Editing a minibinder against a Digenea J domain-containing protein

The target is a J domain-containing protein from Digenea. Its site consists mainly of strands, flanked by loops and helices, and mixes hydrophobic side chains with polar and acidic ones.

Target sequence: MWRFSECIHCFRGFHWMDDLYSIVGCDPGASIEDIKSLVKQARLRLHPDKNGFDPQNPSYQDFLALERAWKILQCPETRRAYDSAYSRHNLLKDSAGLPVQADLRLDQLQFESDSSADCSTSLLGVYWTQCRCGGTYALDSVAALCKAKFIPCTDCSLVVRIIYPEGS

Starting binder, 72 residues: SAKRELVRLLEEMAREAEEKEPGQYNIVRIFLRHAERGNFRRLQELLDRFRSRKFRRFLRRIKRIVRRILRQ

Modelled complex:
């Protein structure tokens, strides 16, 4: 019997993965040109030259979030990876209370990346570890950058919760 | 050649992952990159640890080819 606090229902009120389109202030269907224009506009308001470089400043944190969103959305391959991961994460939120096998820090996972990429394809790496059932937990780098909270096993109904450092 | 056979098989696996198992697509792309670059020992290490019921037949075939390449 697993504890109530260790099922995904206990986390339904938490932020489960960053919504990059909300960060930019656009619809998920927005063209790259619309996104670029919105990012340029937001940069002018949020830039640290105008608001300071204090990591505890909410404006600076919003600026960092904006830059991460643009880094992912500006390249079609990383944008597709994000859209796919976000969709899968939303489906997980709607699932029945799946048991959480463990809390894992990102540094407890194996990591493999493609270092030869140009246009953000280096963001197509993967963190992964083995499930006790013999399957795999796999977390795309873009999903990790967006702080995806849960990864389901490829083969069974277990999930793991990913613990991210504060201030990241 | 064995490398060419391996790359074609991984390309097919990647297409199937993108359509049917998108959560595994990026790791399959990484396998493909290693095969394209001739990093066969690293690829073997990854394949020995990666498990997926849905791609079991692909993985069996890929592992066989990689072992054949590494024996040369």
């Amino acid at each position: 019997m697993w504890r109530f606090s260790e099922c995904i229902h206990c986390f339904r009120g938490f932020h489960w993965m960053d919504d990059l389109y909300s960060i930019v202030g656009c619809d998920p269907g927005a063209s790259i040109e619309d996104i670029k224009s919105l990012v340029k506009q937001a940069r002018l308001r949020l830039h640290p030259d105008k608001n300071g470089f204090d990591p505890q400043n909410p404006s600076y944190q919003d600026f960092l979030a904006l830059e991460r969103a643009w880094k992912i959305l500006q390249c079609p391959e990383t944008r597709r990876a994000y859209d796919s991961a976000y969709s899968r994460h939303n489906l997980l939120k709607d699932s029945a209370g799946l048991p959480v096998q463990a809390d894992l820090r990102l540094d407890q996972l194996q990591f493999e990346s493609d270092s030869s990429a140009d246009c953000s394809t280096s963001l197509l790496g993967v963190y992964w570890t083995q499930c006790r059932c013999g399957g795999t937990y796999a977390l795309d780098s873009v999903a990790a950058l967006c702080k995806a909270k849960f990864i389901p096993c490829t083969d069974c109904s277990l999930v793991v919760r990913i613990i991210y450092p504060e201030g990241s | 050649s064995a490398k060419r056979e391996l790359v074609r098989l991984l390309e097919e696996m990647a297409r199937e992952a993108e359509e049917k198992e998108p959560g595994q697509y990026n790791i399959v792309r990484i396998f493909l990159r290693h095969a394209e670059r001739g990093n066969f020992r690293r690829l073997q290490e990854l394949l020995d640890r990666f498990r997926s019921r849905k791609f079991r037949r692909f993985l069996r075939r890929i592992k066989r080819i990689v072992r054949r390449i590494l024996r040369q």

All structures and outcomes here are computed predictions, with no binding measured. Residues cited with numbers up to 72 are the binder's, and higher numbers are the target's.

Initially, the binder's second and third helices cover target Val126 and Trp128 and reach Glu112 and Asp114. The loop after helix 3 meets target Thr136 and Asp155. Each mutant is made from the best design so far, called the parent.

Mutant 1. With arginine 33 to alanine and phenylalanine 50 to histidine installed, the binder is predicted to be inferior. On helix 2, Ala33 still touches target Asp114 but cannot keep the salt bridge. In the loop, His50 replaces packing against Thr136 with a hydrogen bond. Arg29 gains a salt bridge to Asp140, while Ile27 loses Val126. Either edit could be responsible, and neither is kept.

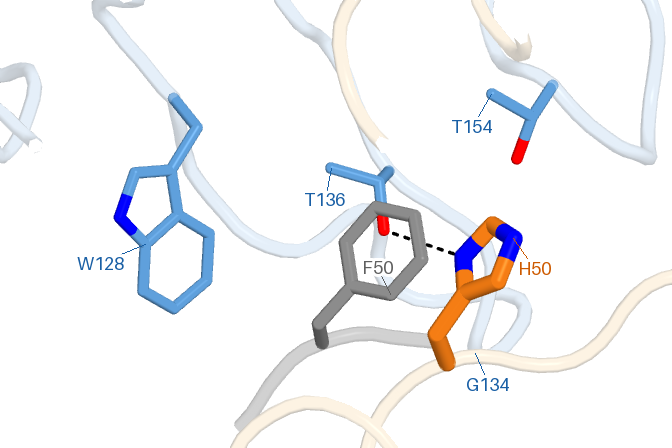
Phenylalanine 50 to histidine, with the old side chain gray, the new one orange, and target Trp128, Gly134, Thr136 and Thr154 blue. Here and below, any dashes link polar atoms that lie close in one sampled model; the text goes by what most predictions agree on, which may be fewer bonds.

Mutant 2. The edit is arginine 42 to alanine. Predicted call: reduces binding. This helix 3 position loses its salt bridge to target Glu112, and the hydrogen bond from His34 to the same glutamate goes too. Arg42 probably both offsets the acid's charge and positions it for His34. The parent stays.

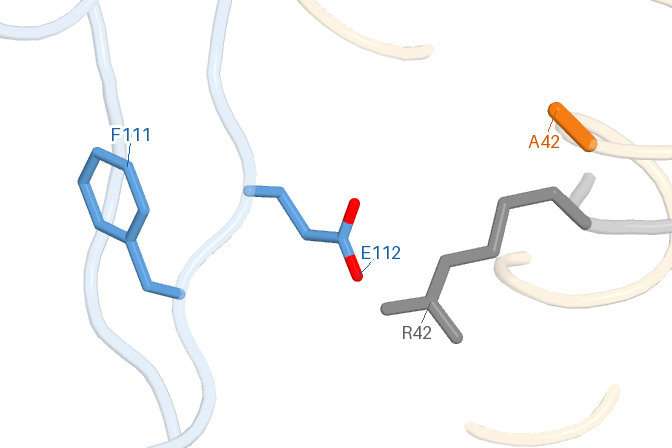
Arginine 42 to alanine, with target Phe111 and Glu112.

Mutant 3. Phenylalanine 50 to serine and arginine 51 to glutamate on the binder: modelled binding far down versus the parent. Originally, Phe50 rests against target Thr136, while Arg51 touches Gly134 and hydrogen bonds to Thr136 through its backbone. The mutant cannot be placed reliably and is dropped. Removing a ring and adding negative charge near an acidic site are both plausible costs.

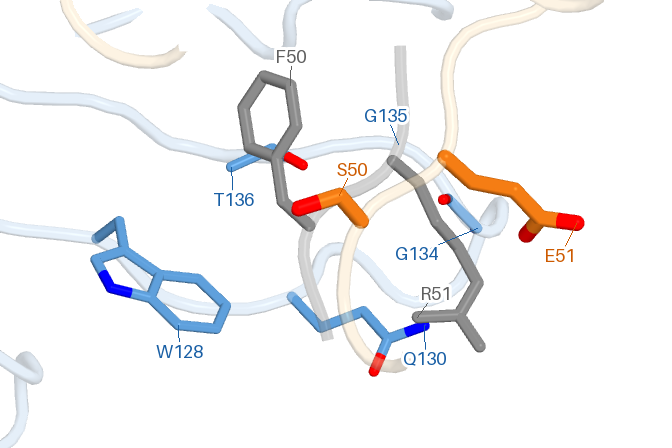
Phenylalanine 50 to serine and arginine 51 to glutamate, with target Trp128, Gln130 and Gly134 through Thr136.

Mutant 4. With proline 22 to phenylalanine and arginine 51 to lysine, the binder's predicted hold loosens. Pro22 sits against target Arg88, which Phe22 only grazes. Lys51 retains the charge but merely brushes the strand, without the backbone hydrogen bond to Thr136. A new bond from Gln24 to Thr154 apparently fails to compensate, and both edits are discarded.

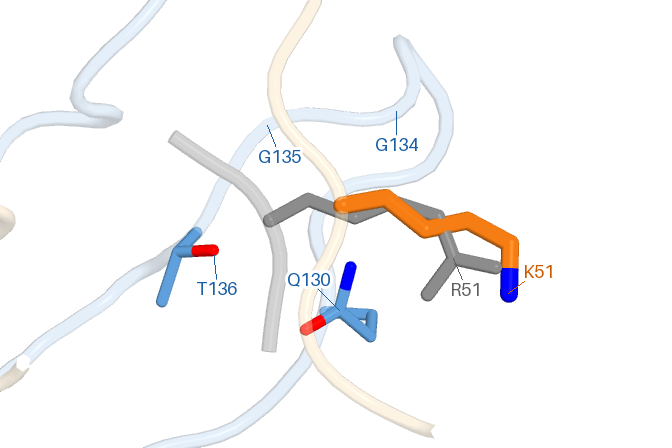
Arginine 51 to lysine, with target Gln130 and Gly134 through Thr136.

Mutant 5. With arginine 29 to tyrosine and phenylalanine 50 to tyrosine installed, the binder is expected to be superior. Tyr29 gives up the salt bridge to target Glu77 and finds no stable partner, while Tyr50 preserves aromatic packing against Thr136. The binder shifts, bringing Gln24 against Pro152 and Glu21 against Thr154, though also near the like-charged Asp155. These contacts do not clearly explain the gain or assign it to either edit. This mutant becomes the parent.

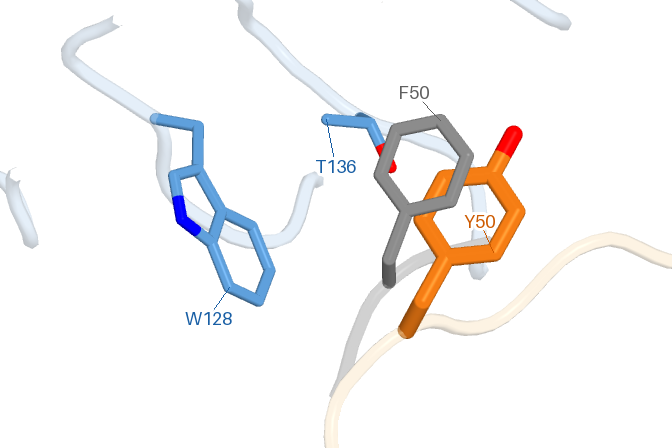
Phenylalanine 50 to tyrosine, with target Trp128 and Thr136.

Mutant 6. The edits are tyrosine 29 to arginine and lysine 54 to arginine. Predicted call: enhances binding. Neither arginine holds a lasting target contact, and Lys54's contacts with Thr154 and Asp155 disappear. The benefit may be indirect: Asn26 gains a hydrogen bond to Asp140, Pro22 meets Arg88, and Glu21 no longer sits close to Asp155. Both edits carry forward, restoring the original residue at 29.

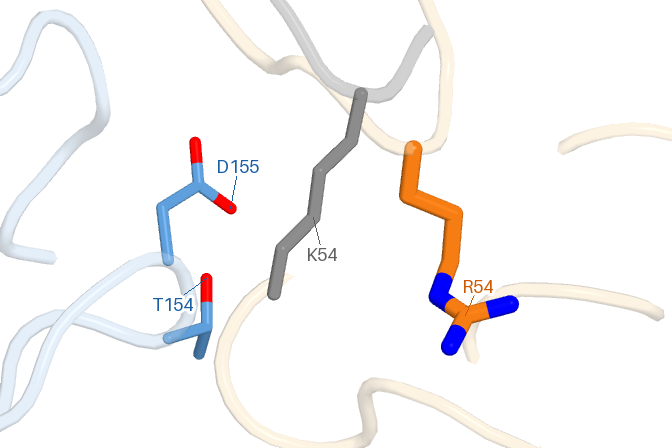
Lysine 54 to arginine, with target Thr154 and Asp155.

Mutant 7. Glutamine 24 to leucine and leucine 46 to serine on the binder: computed binding sharply down versus the parent. Leu24 keeps the contact with target Thr154 and adds Thr136. Ser46 hydrogen bonds to Glu112 where leucine packed against it, and Arg53 loses its hold on Asp155. A small polar residue may leave helix 3 poorly packed against the target, although the two edits are not separated. Neither is kept.

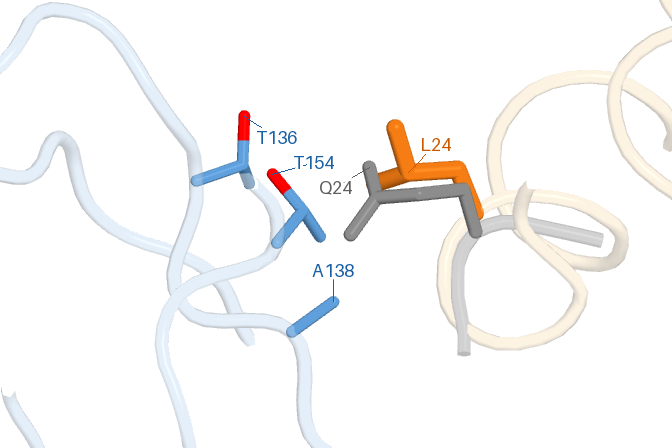
Glutamine 24 to leucine, with target Thr136, Ala138 and Thr154.

Mutant 8. With glutamate 21 to asparagine and leucine 46 to tyrosine, the modelled hold loosens greatly. In the parent, Glu21 hardly reaches target Thr154, and Leu46 lies against Glu112. The mutant has no dependable binding geometry to compare. Tyrosine may be too bulky for leucine's space, but an effect of Asn21 cannot be excluded. The parent stays.

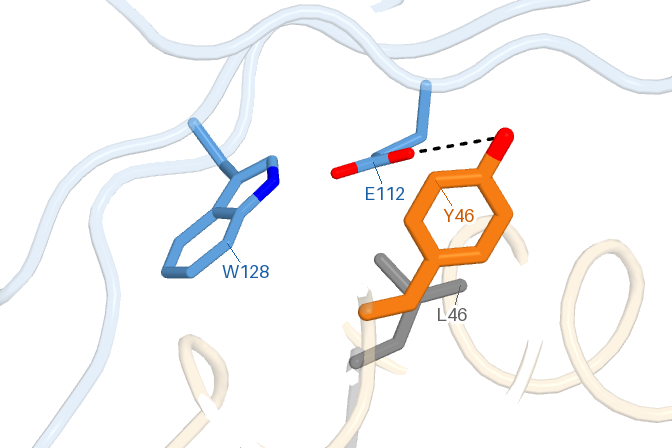
Leucine 46 to tyrosine, with target Glu112 and Trp128.

Mutant 9. With asparagine 26 to aspartate and arginine 42 to phenylalanine installed, the binder is predicted to be far inferior. Its placement is too uncertain to read contacts from, but chemistry suggests two problems. Asp26 puts a negative charge where asparagine hydrogen bonds to target Asp140, and Phe42 cannot form the salt bridge to Glu112. Both edits are dropped.

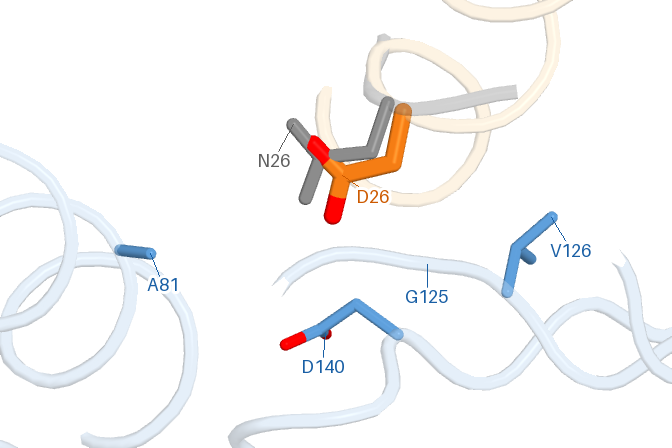
Asparagine 26 to aspartate, with target Ala81, Gly125, Val126 and Asp140.

Mutant 10. The edit is arginine 37 to histidine. Predicted call: does little to binding. The shorter side chain loses a salt bridge to target Asp114 and a hydrogen bond to Ser115, while Arg29 replaces Arg33 as the partner of Glu77. Arg37's contacts seem dispensable, perhaps because water competes well for this target loop. The parent is retained.

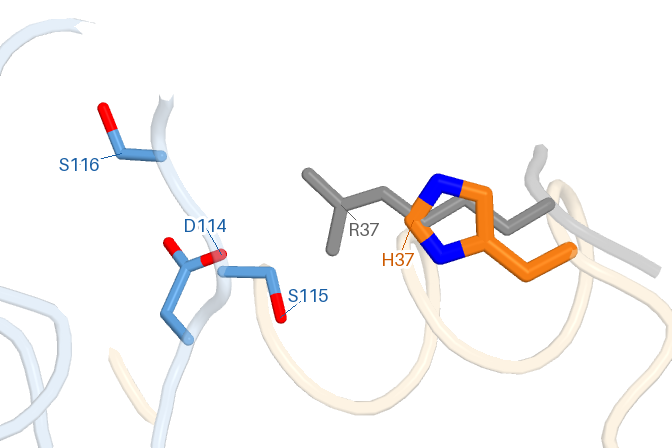
Arginine 37 to histidine, with target Asp114, Ser115 and Ser116.

Mutant 11. Arginine 51 to glycine on the binder: predicted binding up versus the parent. Side-chain packing against target Gln130 is lost, but Gly51 keeps the existing hydrogen bond to Thr136 and adds one between their backbones. Glycine's small size and conformational freedom probably let the loop fit the target strand more closely. This single edit carries forward.

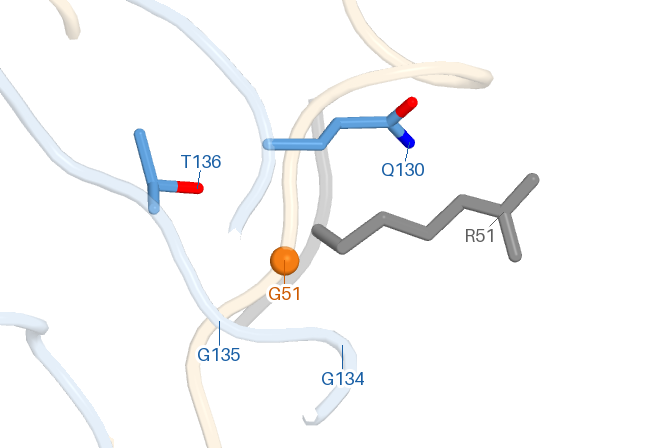
Arginine 51 to glycine, with target Gln130 and Gly134 through Thr136.

Mutant 12. With glycine 23 to asparagine and asparagine 26 to proline, the computed hold loosens. Asn23 reaches target Pro152 and Thr154, whereas glycine makes only glancing contacts. Pro26 touches Arg88 but gives up the hydrogen bond to Asp140, and may also strain helix 2. The binder shifts, taking Ile27 off Val126 and Arg49 off Gln110 and Trp128. Neither edit is kept.

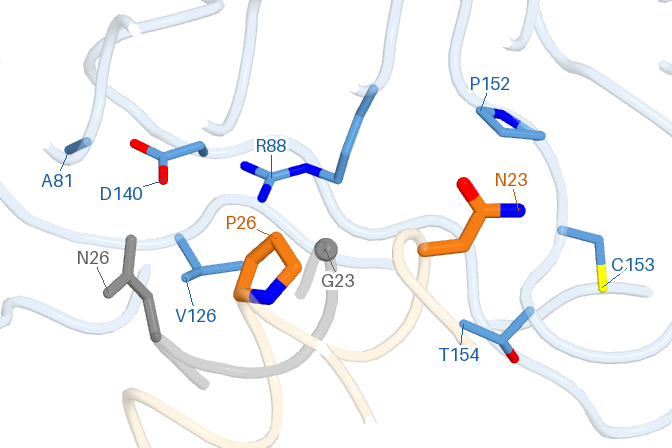
Glycine 23 to asparagine and asparagine 26 to proline, with target Arg88, Val126, Asp140, Pro152 and Thr154.

Mutant 13. With histidine 34 to lysine and arginine 49 to glutamine installed, the binder is expected to be roughly equivalent. Lys34 turns a hydrogen bond with target Glu112 into a salt bridge. Gln49 packs less widely than arginine but keeps the Trp128 contact and the hydrogen bonds to Gln110 and Gln130. Retaining the same partners may explain the tie, and the parent stays.

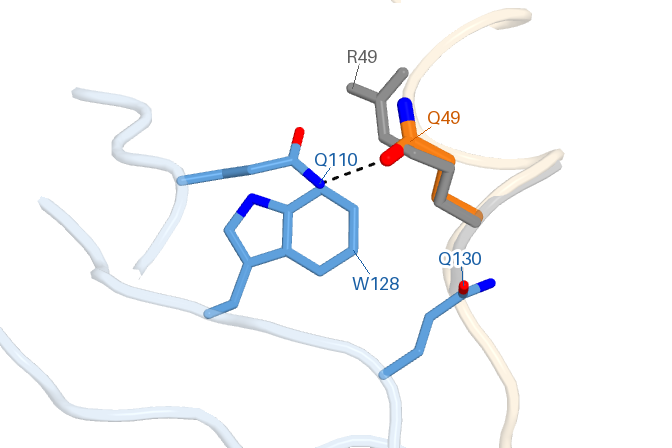
Arginine 49 to glutamine, with target Gln110, Trp128 and Gln130.

Mutant 14. The edit is histidine 34 to lysine alone. Predicted call: leaves binding about the same. The salt bridge to target Glu112 forms again, perhaps adding little because Arg42 already pairs with that acid. By comparison, Gln49 in the previous mutant also looks close to neutral. His34 is retained.

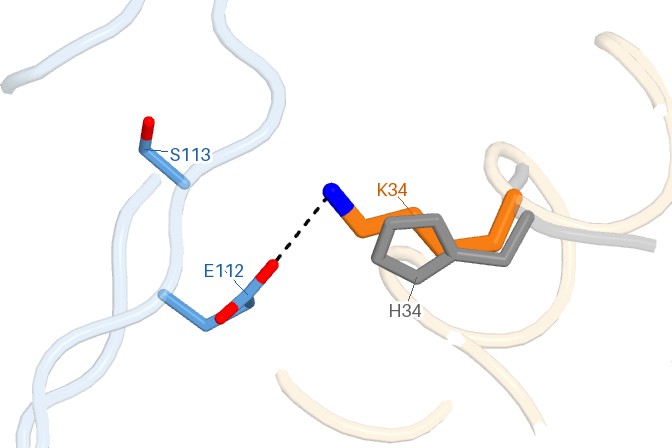
Histidine 34 to lysine, with target Glu112 and Ser113.

Mutant 15. Histidine 34 to arginine and arginine 53 to tyrosine on the binder: modelled binding essentially flat versus the parent. Arg34 reaches further than histidine, forming salt bridges to target Glu112 and Asp114 and a hydrogen bond to the Ser113 backbone. Tyr53 keeps its own backbone's bond to Asp155 but loses arginine's other contacts there. The effects may cancel, or both may be small. Neither edit carries forward.

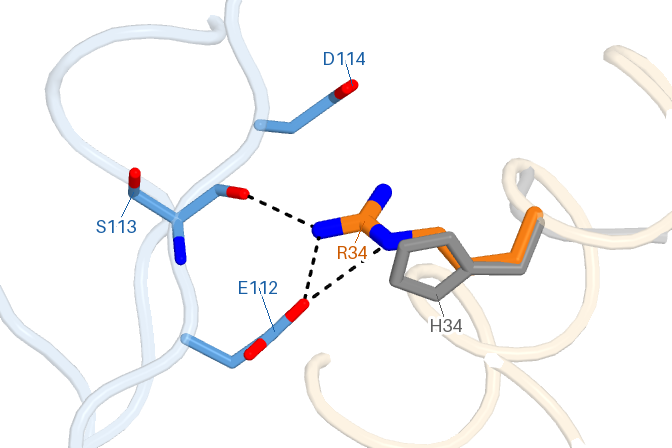
Histidine 34 to arginine, with target Glu112, Ser113 and Asp114.

Mutant 16. With asparagine 26 to proline and glycine 51 to arginine, the predicted hold loosens. Pro26 touches target Val126 and Asp140 but lacks asparagine's hydrogen bond, and Arg51 loses the backbone-to-backbone bond with Thr136. Reversing the glycine edit could itself explain the decline, so proline's share is unclear. The parent stays.

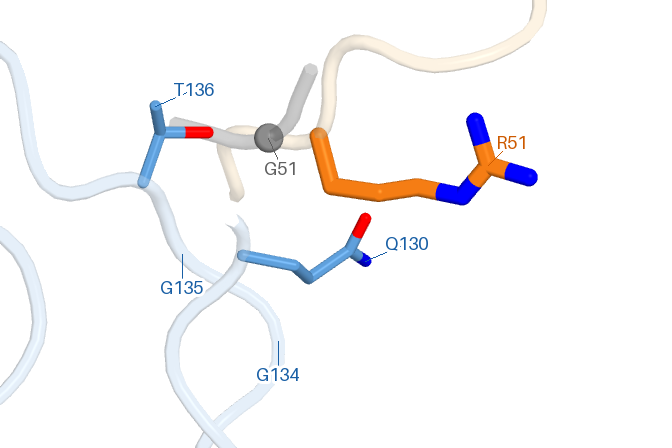
Glycine 51 to arginine, with target Gln130 and Gly134 through Thr136.

The best design overall is mutant 11, predicted to bind far better than the start, with a confidently modelled interface. It carries phenylalanine 50 to tyrosine, arginine 51 to glycine and lysine 54 to arginine.

Final sequence: SAKRELVRLLEEMAREAEEKEPGQYNIVRIFLRHAERGNFRRLQELLDRYGSRRFRRFLRRIKRIVRRILRQ

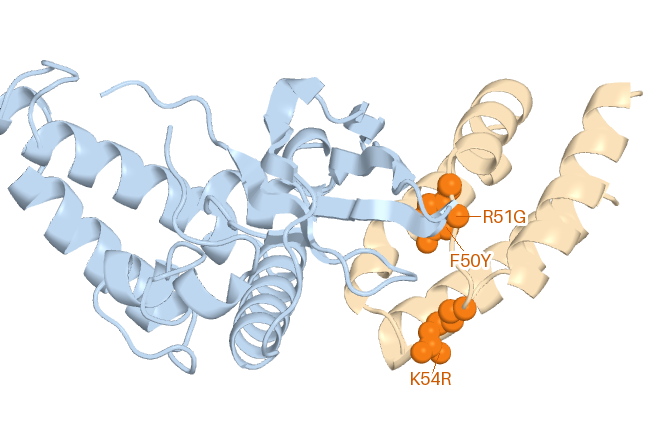
The final complex, with the target pale blue, the binder pale orange and side chains that differ from the start as orange spheres.

Against this target, the predictions favor a hydrophobic center with polar partners for the surrounding acids. Binder Ile27, Ile30 and Leu46 supply aliphatic packing over target Val126 and Trp128. Arg42 supplies a positive charge for Glu112, and Asn26 a neutral hydrogen bond donor for Asp140. In the loop, the favored arrangement is an aromatic residue at 50 against Thr136, glycine at 51 for backbone pairing, and position 53 in contact with Asp155. Single edits support Arg42 and Gly51, while the other preferences rest on contacts or paired edits.

Positions 34, 37 and 49 tolerate the replacements tried, and extra salt bridges from 34 bring no clear predicted gain. On the evidence of paired edits, the predictions favor avoiding acidic residues at 26 and 51, proline at 26, serine or tyrosine at 46, and serine or histidine at 50.